Designing a Nanobody Against an HSR Domain-Containing Protein

The target is an HSR domain-containing protein from Boreoeutheria, or possibly one domain of it: MFSLVQNKKISHEAFLNHFKQNKVEISNTITELFPFLESLRDCSLIMEESYNDSQEAHRNLIPVGKVVYNTLCCLEKNFGRSLLQVLFSRVHLKEYPDLIHLSKQRREKSREPA

The starting nanobody is: QVQLVESGGGLVQPGGSLRLSCAASGFTLDDYNMGWFRQDPGKEREFVAALIQLDGSPAYADSVKGRFTISRDNAKNTLYLQMNNPKPEDTAVYYCARSDYVFTVDYEKAYDYWGQGTQVTVSS

Co-folded model of the target and the binder:
């Protein structure tokens, strides 16, 4: 018997689309550059030049959310597991508590046991 | 209803090995991020290892990397933690957990369902 339960796995494409659609909301939850930029640099997801450019942009009064958004746009080009692990890591979720809501995906309800 | 039942804990000698099992019921195990956490009495739960739903790959805490291996058997709907070369600091209650959070693997507050725990004691 065919069941919707067979469609519960989430594909890489679905994760990428979720990320793309929510970059602004992610940027709004990341309210300070530390540890966001440092985590990305330490994990080699952004290079030292990009880290320095982002810090300089903020020193020149570009708001944190816009610096974060621009960084996410760059990371989108090489989207993968490493980005997800760092972005939604324990360190970030403790500093940016509202970010956890963007890591949850609604599951279709399974048939309950009688 | 979702249930997670750990087993396989006990006393182990340093340098030996022990395999923990987590039998899952009420859901298909490989549809979710699944993790192992551990806890000393009176302390916060510490991340140990996770299997990531997206691609089946593992993630490990630095303290266990190279010594512990997480795996699963989908036919038995069971998650495993192989503990090789355990150290006295690995002594803890080990918990199996399931998360509805797709992207987060190493944060205990992202896990919604927990087993009862199984004690592992590494003799000094």
């Amino acid at each position: 018997m065919f069941s919707l339960v067979q469609n519960k796995k989430i594909s890489h494409e679905a994760f990428l689309n979720h990320f793309k659609q929510n970059k602004v909301e992610i940027s709004n939850t990341i309210t300070e550059l530390f540890p966001f930029l440092e985590s990305l640099r330490d994990c080699s997801l952004i290079m030292e030049e990009s880290y320095n450019d982002s810090q300089e942009a903020h020193r020149n009064l570009i708001p944190v959310g816009k610096v974060v958004y621009n960084t996410l746009c760059c990371l989108e080009k090489n989207f993968g597991r490493s980005l997800l692990q760092v972005l939604f890591s324990r360190v970030h979720l403790k500093e940016y508590p509202d970010l956890i809501h963007l890591s949850k995906q609604r599951r279709e309800k399974s048939r309950e046991p009688a | 209803q979702v249930q997670l039942v750990e087993s396989g804990g006990g006393l182990v000698q340093p340098g030996g090995s022990l395999r923990l099992s987590c039998a899952a019921s009420g859901f298909t195990l490989d549809d979710y991020n699944m993790g192992w956490f551990r806890q000393d009495p009176g302390k916060e739960r510490e991340f140990v290892a996770a299997l990531i739903q997206l691609d089946g790959s593992p993630a490990y805490a630095d303290s266990v990397k190279g010594r512990f291996t997480i795996s699963r058997d989908n036919a038995k709907n069971t998650l495993y933690l192989q503990m090789n070369n355990p150290k006295p600091e690995d002594t803890a209650v080990y918990y199996c957990a399931r998360s509805d959070y797709v992207f987060t693997v190493d944060y205990e507050k992202a896990y919604d369902y927990w087993g009862q725990g199984t004690q592992v004691t590494v003799s000094s």

Residues are numbered sequentially along each chain, not by an antibody scheme. The target's site combines hydrophobic helical residues, including Phe15, Leu84, Phe88 and Leu93, with the positive charges of Lys9, Arg81, Arg90 and Arg107. The nanobody meets it mainly through its CDR2 and CDR3 loops. Every structure and binding outcome here comes from computation, not experiment. Each mutant is made from the running best, initially the starting design.

1. Which way does leucine in place of Asp106 shift affinity? Downward, and steeply, the prediction says. This CDR3 aspartate rests against the target's Ser89 and Arg90 and hydrogen-bonds to the Arg90 backbone. A leucine side chain cannot make that bond, which may be why the mutant has no reliable bound structure.

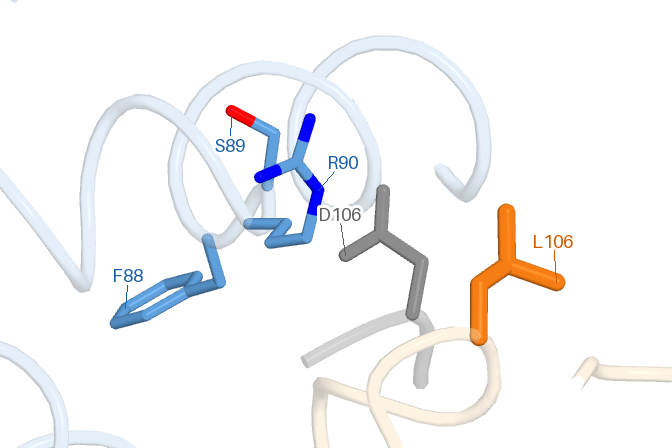
Leucine in place of Asp106, with the old side chain gray, the new one orange, and target residues Phe88, Ser89 and Arg90 blue. Each close-up shows one of several predicted models, with close polar atoms joined by dashes; the text counts only contacts that most of the models share.

2. If we built a mutant with tyrosine in place of Leu54 and threonine in place of Tyr107, would it beat the running best? Probably not; it is predicted to fall short. Leu54 in CDR2 touches the target's Ser11, His12 and Phe15, while Tyr107 in CDR3 lies across its Arg90, Leu93, Lys94 and Ile100. Threonine may be too small to cover that surface, but the mutant's placement is uncertain, and neither substitution can be blamed alone.

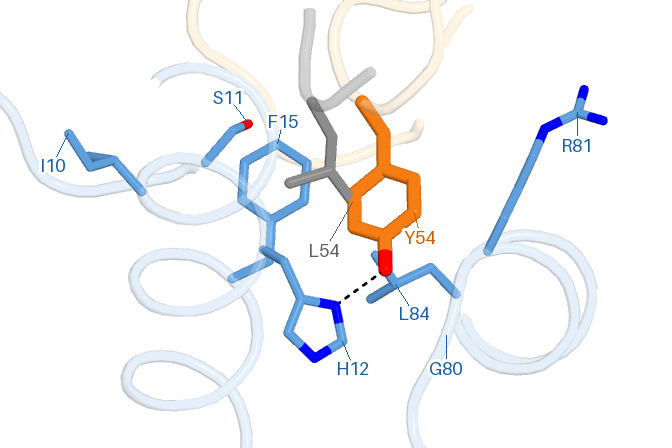
Tyrosine in place of Leu54, near target residues including Ser11, His12, Phe15 and Arg81.

3. Does phenylalanine in place of Tyr101 make a weaker or stronger partner? Weaker, as modelled. The CDR3 tyrosine sits against the target's Ile100, Ser103 and Lys104. Only its hydroxyl is removed, yet no dependable binding arrangement emerges, and the old contacts do not explain why.

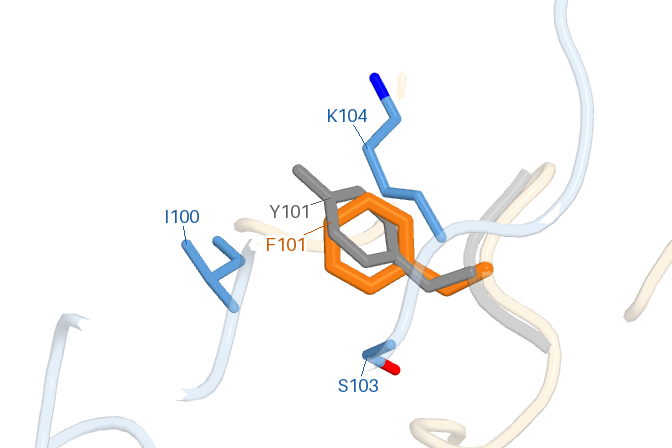
Phenylalanine in place of Tyr101, beside the target's Ile100, Ser103 and Lys104.

4. True or false: asparagine in place of Asp30 loosens binding? False; predicted binding is roughly equal. This CDR1 aspartate only grazes the target's Lys9, and asparagine makes no lasting contact, so little seems at stake. Asp30 stays.

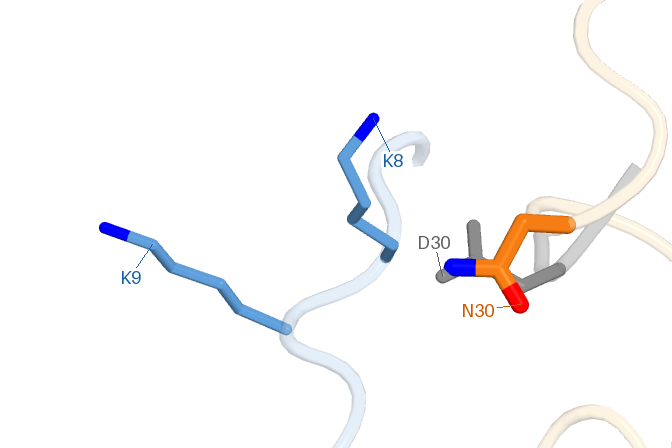
Asparagine in place of Asp30, with the target's Lys8 and Lys9.

5. Where does affinity go with tyrosine in place of Asp106? It is expected to drop sharply, and the mutant cannot be placed with confidence. Tyrosine can hydrogen-bond, but its bulky ring probably cannot present the hydroxyl where aspartate meets the backbone of the target's Arg90.

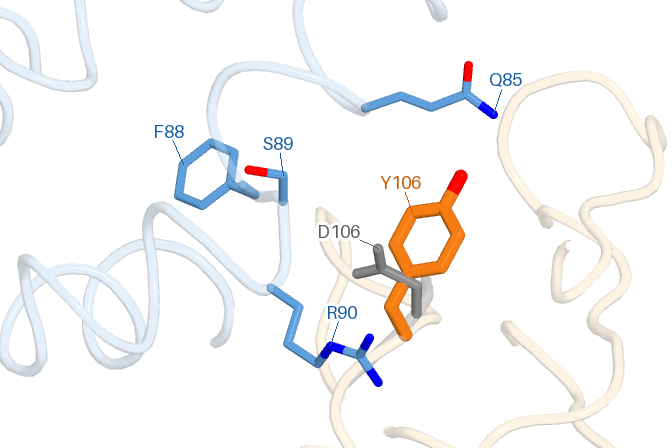
Tyrosine in place of Asp106, with the target's Gln85, Phe88, Ser89 and Arg90.

6. Would serine in place of Asp106 outdo the running best? Probably not; it is computed to bind less well, though the loss is milder than with leucine or tyrosine. Again the bound structure is uncertain. A small polar residue may fit better beside the target's Ser89 and Arg90, while still lacking aspartate's reach and charge.

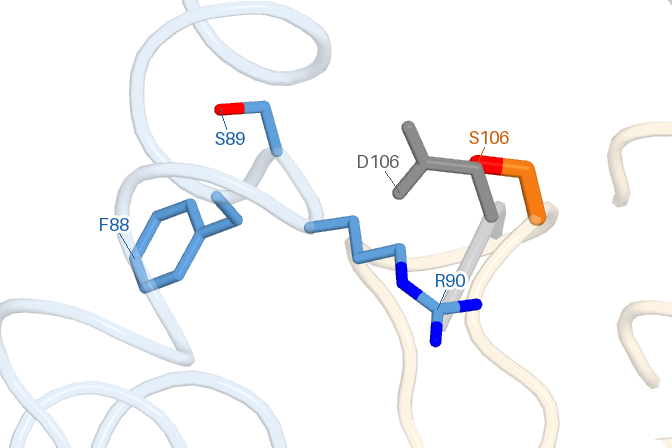
Serine in place of Asp106, beside the target's Phe88, Ser89 and Arg90.

7. With tryptophan in place of Gln53 and aspartate in place of Gly56, is the nanobody a weaker or stronger partner? Apparently neither, by prediction. In CDR2, Trp53 touches the target's Lys9 and Ile10 just as glutamine does, and Asp56 adds a salt bridge to Lys9 where glycine has no regular partner. The binder's Asp100 also pairs with the target's Lys104. These bridges may merely repay the cost of shedding water, and neither substitution is kept.

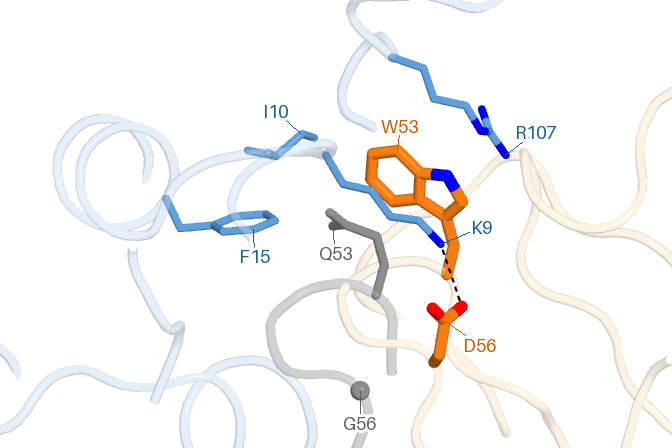
Tryptophan in place of Gln53 and aspartate in place of Gly56, with the target's Lys9, Ile10, Phe15 and Arg107.

8. True or false: tryptophan in place of Ile52 makes binding less tight? False; it is predicted to be far tighter. Isoleucine at this CDR2 position reaches only the target's Arg81, whereas tryptophan also covers Leu84 and Gln85. The broad ring plausibly buries more of that helix. Meanwhile the binder's Thr104 trades a hydrogen bond with the target's Ser103 for packing against Phe88. This mutant becomes the running best.

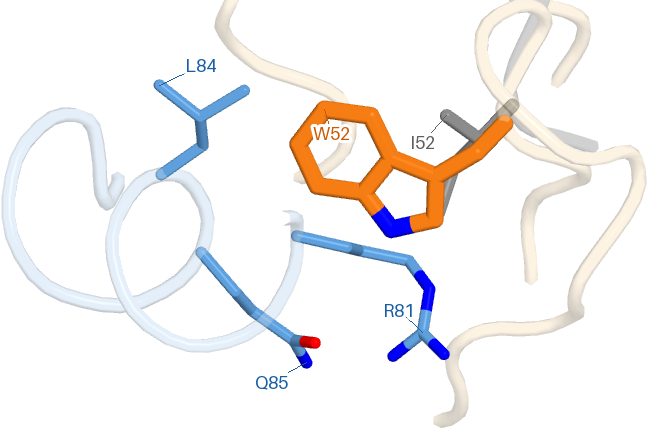
Tryptophan in place of Ile52, with the target's Arg81, Leu84 and Gln85.

9. In which direction do tyrosine in place of Leu54 and tryptophan in place of Phe103 move affinity? Upward; it is expected to rise. Tyr54 retains leucine's current contacts with the target's His12, Phe15 and Arg81, adds Gly80, and hydrogen-bonds to His12. In CDR3, Trp103 occupies phenylalanine's place among the target's Phe15, His18, Leu84, Phe88 and Ser103 and extends to Phe19 and Leu102, although the backbone bond to Ser103 is not seen here. Fuller packing may explain the gain, but the credit belongs to the pair, and both carry forward.

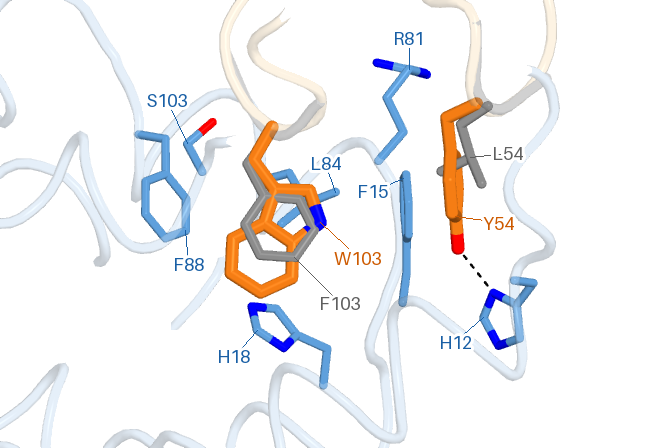
Tryptophan in place of Phe103 and tyrosine in place of Leu54, among target residues including His12, Phe15, Leu84 and Phe88.

10. Suppose we made arginine in place of Trp52: would it beat the running best? Probably not; modelled binding falls far short. Arginine just brushes the target's Gln85, giving up Arg81 and Leu84, and may be repelled by Arg81. The nanobody shifts, and its Tyr54 leaves the target's His12 and Gly80 to hydrogen-bond with Gln85.

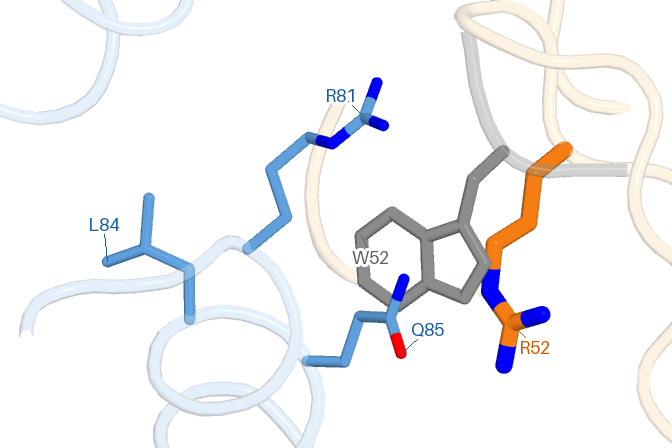
Arginine in place of Trp52, with the target's Arg81, Leu84 and Gln85.

11. Is the mutant with aspartate in place of Tyr54 and asparagine in place of Asp106 weaker or stronger? Much weaker, the computation suggests. Asp54 keeps the target's Phe15 and forms a salt bridge with Arg81 but loses His12 and Gly80, while the binder's Asp55 and Ser57 lose contacts with that arginine. Asn106 scarcely reaches the target's Ser89 and Arg90, and the hydrogen bond disappears. Either substitution could be responsible.

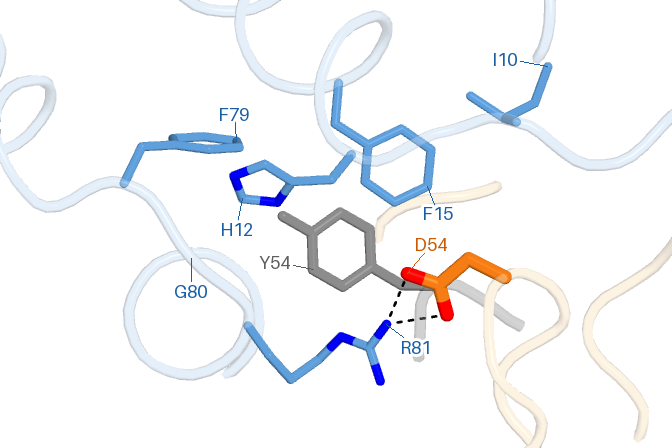
Aspartate in place of Tyr54, near target residues including His12, Phe15, Gly80 and Arg81.

12. True or false: with aspartate in place of Val102, the nanobody binds less tightly? False; it is modelled to bind more tightly. Both residues at this CDR3 position touch the target's Phe15 and pair backbone to backbone with Ser103. Where valine simply leans on the target's Gln105, aspartate hydrogen-bonds to its backbone and forms a salt bridge with Arg107, so the charge seems well matched. The binder's Gln53 also gains a hydrogen bond to the backbone of the target's Ile10. Asp102 joins the running best.

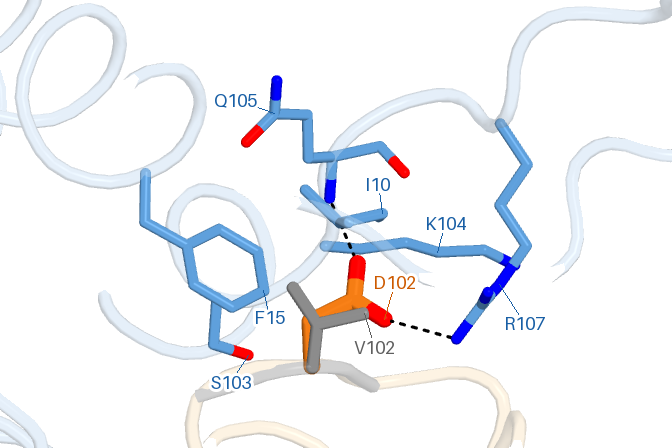
Aspartate in place of Val102, near target residues including Phe15, Ser103, Gln105 and Arg107.

13. What does isoleucine in place of Trp52 do to affinity? Predicted affinity falls a long way. The original residue only skims the target's Arg81 and Gln85 and misses Leu84, and the binder's Trp103 loses touch with the target's Leu102. The large ring apparently still matters after the intervening substitutions.

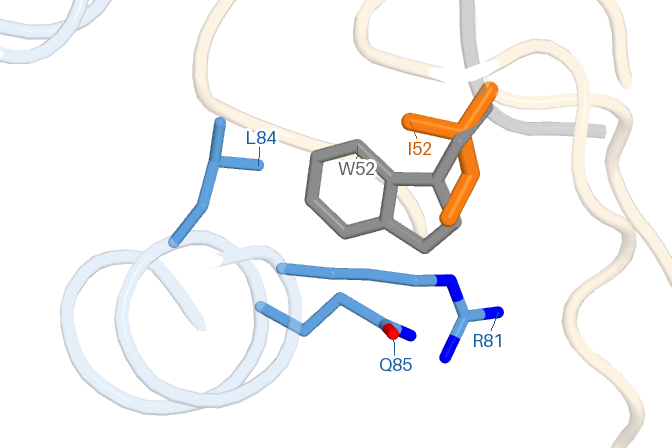
Isoleucine in place of Trp52, with the target's Arg81, Leu84 and Gln85.

14. Would a mutant with serine in place of Asp31 surpass the running best? Probably not; they are expected to be even. In CDR1, aspartate touches the target's Lys8 and hydrogen-bonds through its own backbone to Arg107. Serine instead bonds to the backbone of the target's Asn7, and a salt bridge that the binder's Asp30 now makes with Lys9 is lost. The exchange seems to balance, and Asp31 stays.

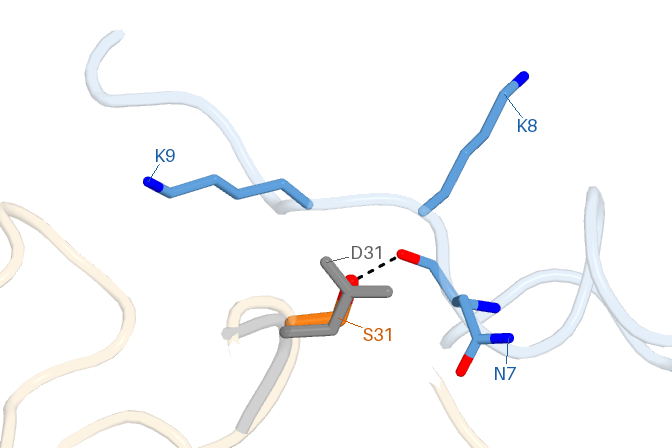
Serine in place of Asp31, with the target's Asn7, Lys8 and Lys9.

15. Do glutamine in place of Asp106 and aspartate in place of Tyr107 give a weaker or stronger partner? Far weaker, by prediction. Gln106 loses the hydrogen bond to the backbone of the target's Arg90. Asp107 keeps the target's Leu93 and forms a salt bridge with Arg90, but abandons Lys94 and Ile100, while the binder's Glu108 loses its own bridge to Arg90. Packing is thus lost for a mere swap of charge partners, though each substitution's share is unknown.

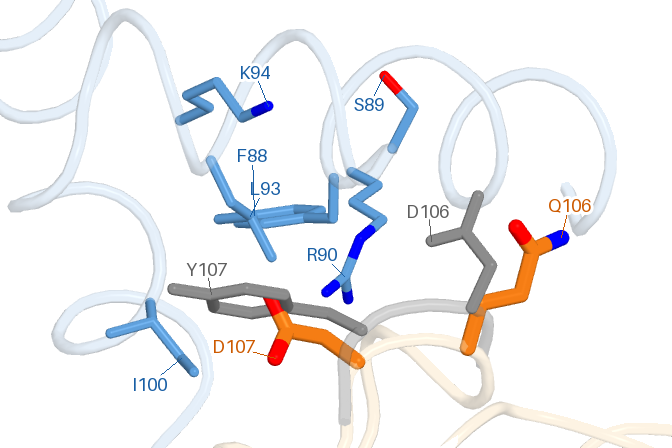
Aspartate in place of Tyr107 and glutamine in place of Asp106, near target residues including Arg90, Leu93, Lys94 and Ile100.

16. True or false: tyrosine in place of Asp55, with proline in place of Ala110, weakens binding? True; computed binding is much poorer, with no trustworthy bound structure. Asp55 in CDR2 has a salt bridge with the target's Arg81, which tyrosine cannot supply. Ala110 hardly meets the target's Ile100, but proline could distort CDR3, so the cause remains open.

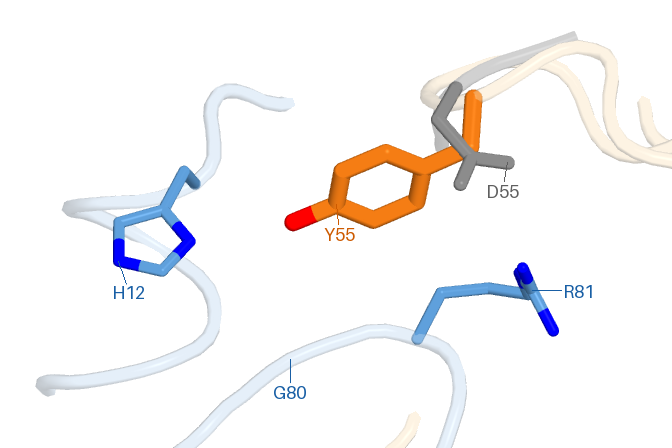
Tyrosine in place of Asp55, laid onto the earlier design's pose, with the target's His12, Gly80 and Arg81.

17. Which way does glutamate in place of Asp30 push affinity? Neither way; it is predicted to stay about the same. Aspartate's salt bridge with the target's Lys9 goes, and glutamate finds no stable partner, suggesting that this bridge contributes little. Asp30 stays.

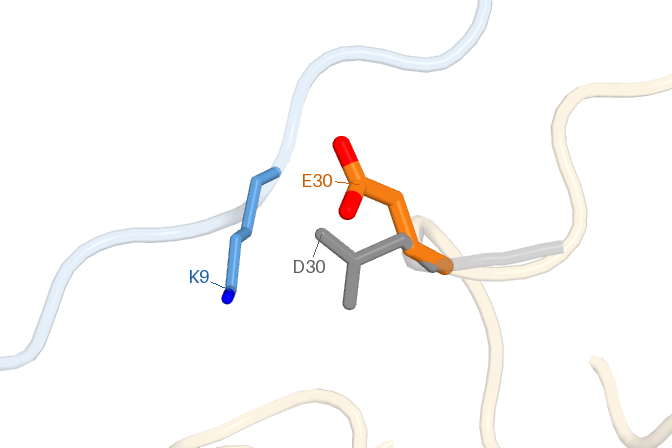
Glutamate in place of Asp30, with the target's Lys9.

The best design overall carries Trp52, Tyr54, Asp102 and Trp103. Its interface is confidently modelled, and it is predicted to bind far better than the starting nanobody.

Its sequence is: QVQLVESGGGLVQPGGSLRLSCAASGFTLDDYNMGWFRQDPGKEREFVAALWQYDGSPAYADSVKGRFTISRDNAKNTLYLQMNNPKPEDTAVYYCARSDYDWTVDYEKAYDYWGQGTQVTVSS

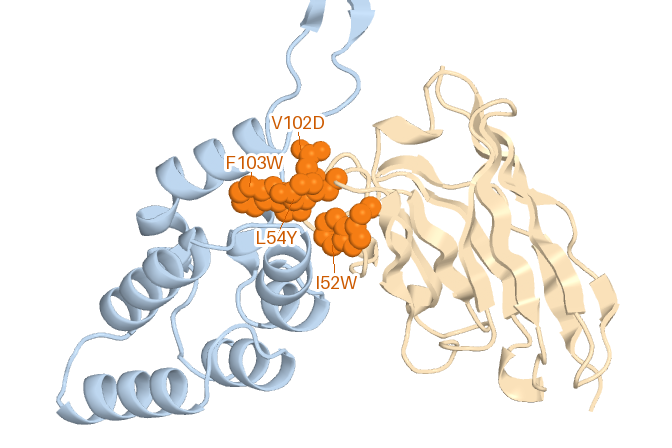
The final complex, with the target pale blue, the binder pale orange, and side chains that differ from the start as orange spheres.

So what does this target want? The predictions favor large aromatic side chains against its helices. The clearest case is tryptophan at binder position 52, over the target's Arg81, Leu84 and Gln85. The binder's Tyr54 and Trp103, supported only as a pair, add coverage around the target's Phe15. The predictions also favor aspartate at binder positions 102 and 106, each hydrogen-bonding to target backbone near an arginine. They support keeping the binder's Tyr101 and, less certainly, Tyr107 and Asp55, while CDR1 positions 30 and 31 tolerate the modest changes tried.

They disfavor isoleucine or arginine at position 52 and every tested replacement of Asp106, with leucine and tyrosine costlier than serine. Nor is a new salt bridge enough on this positively charged site: the mutants that gain one while giving up aromatic packing and Asp106 are predicted to bind much more weakly.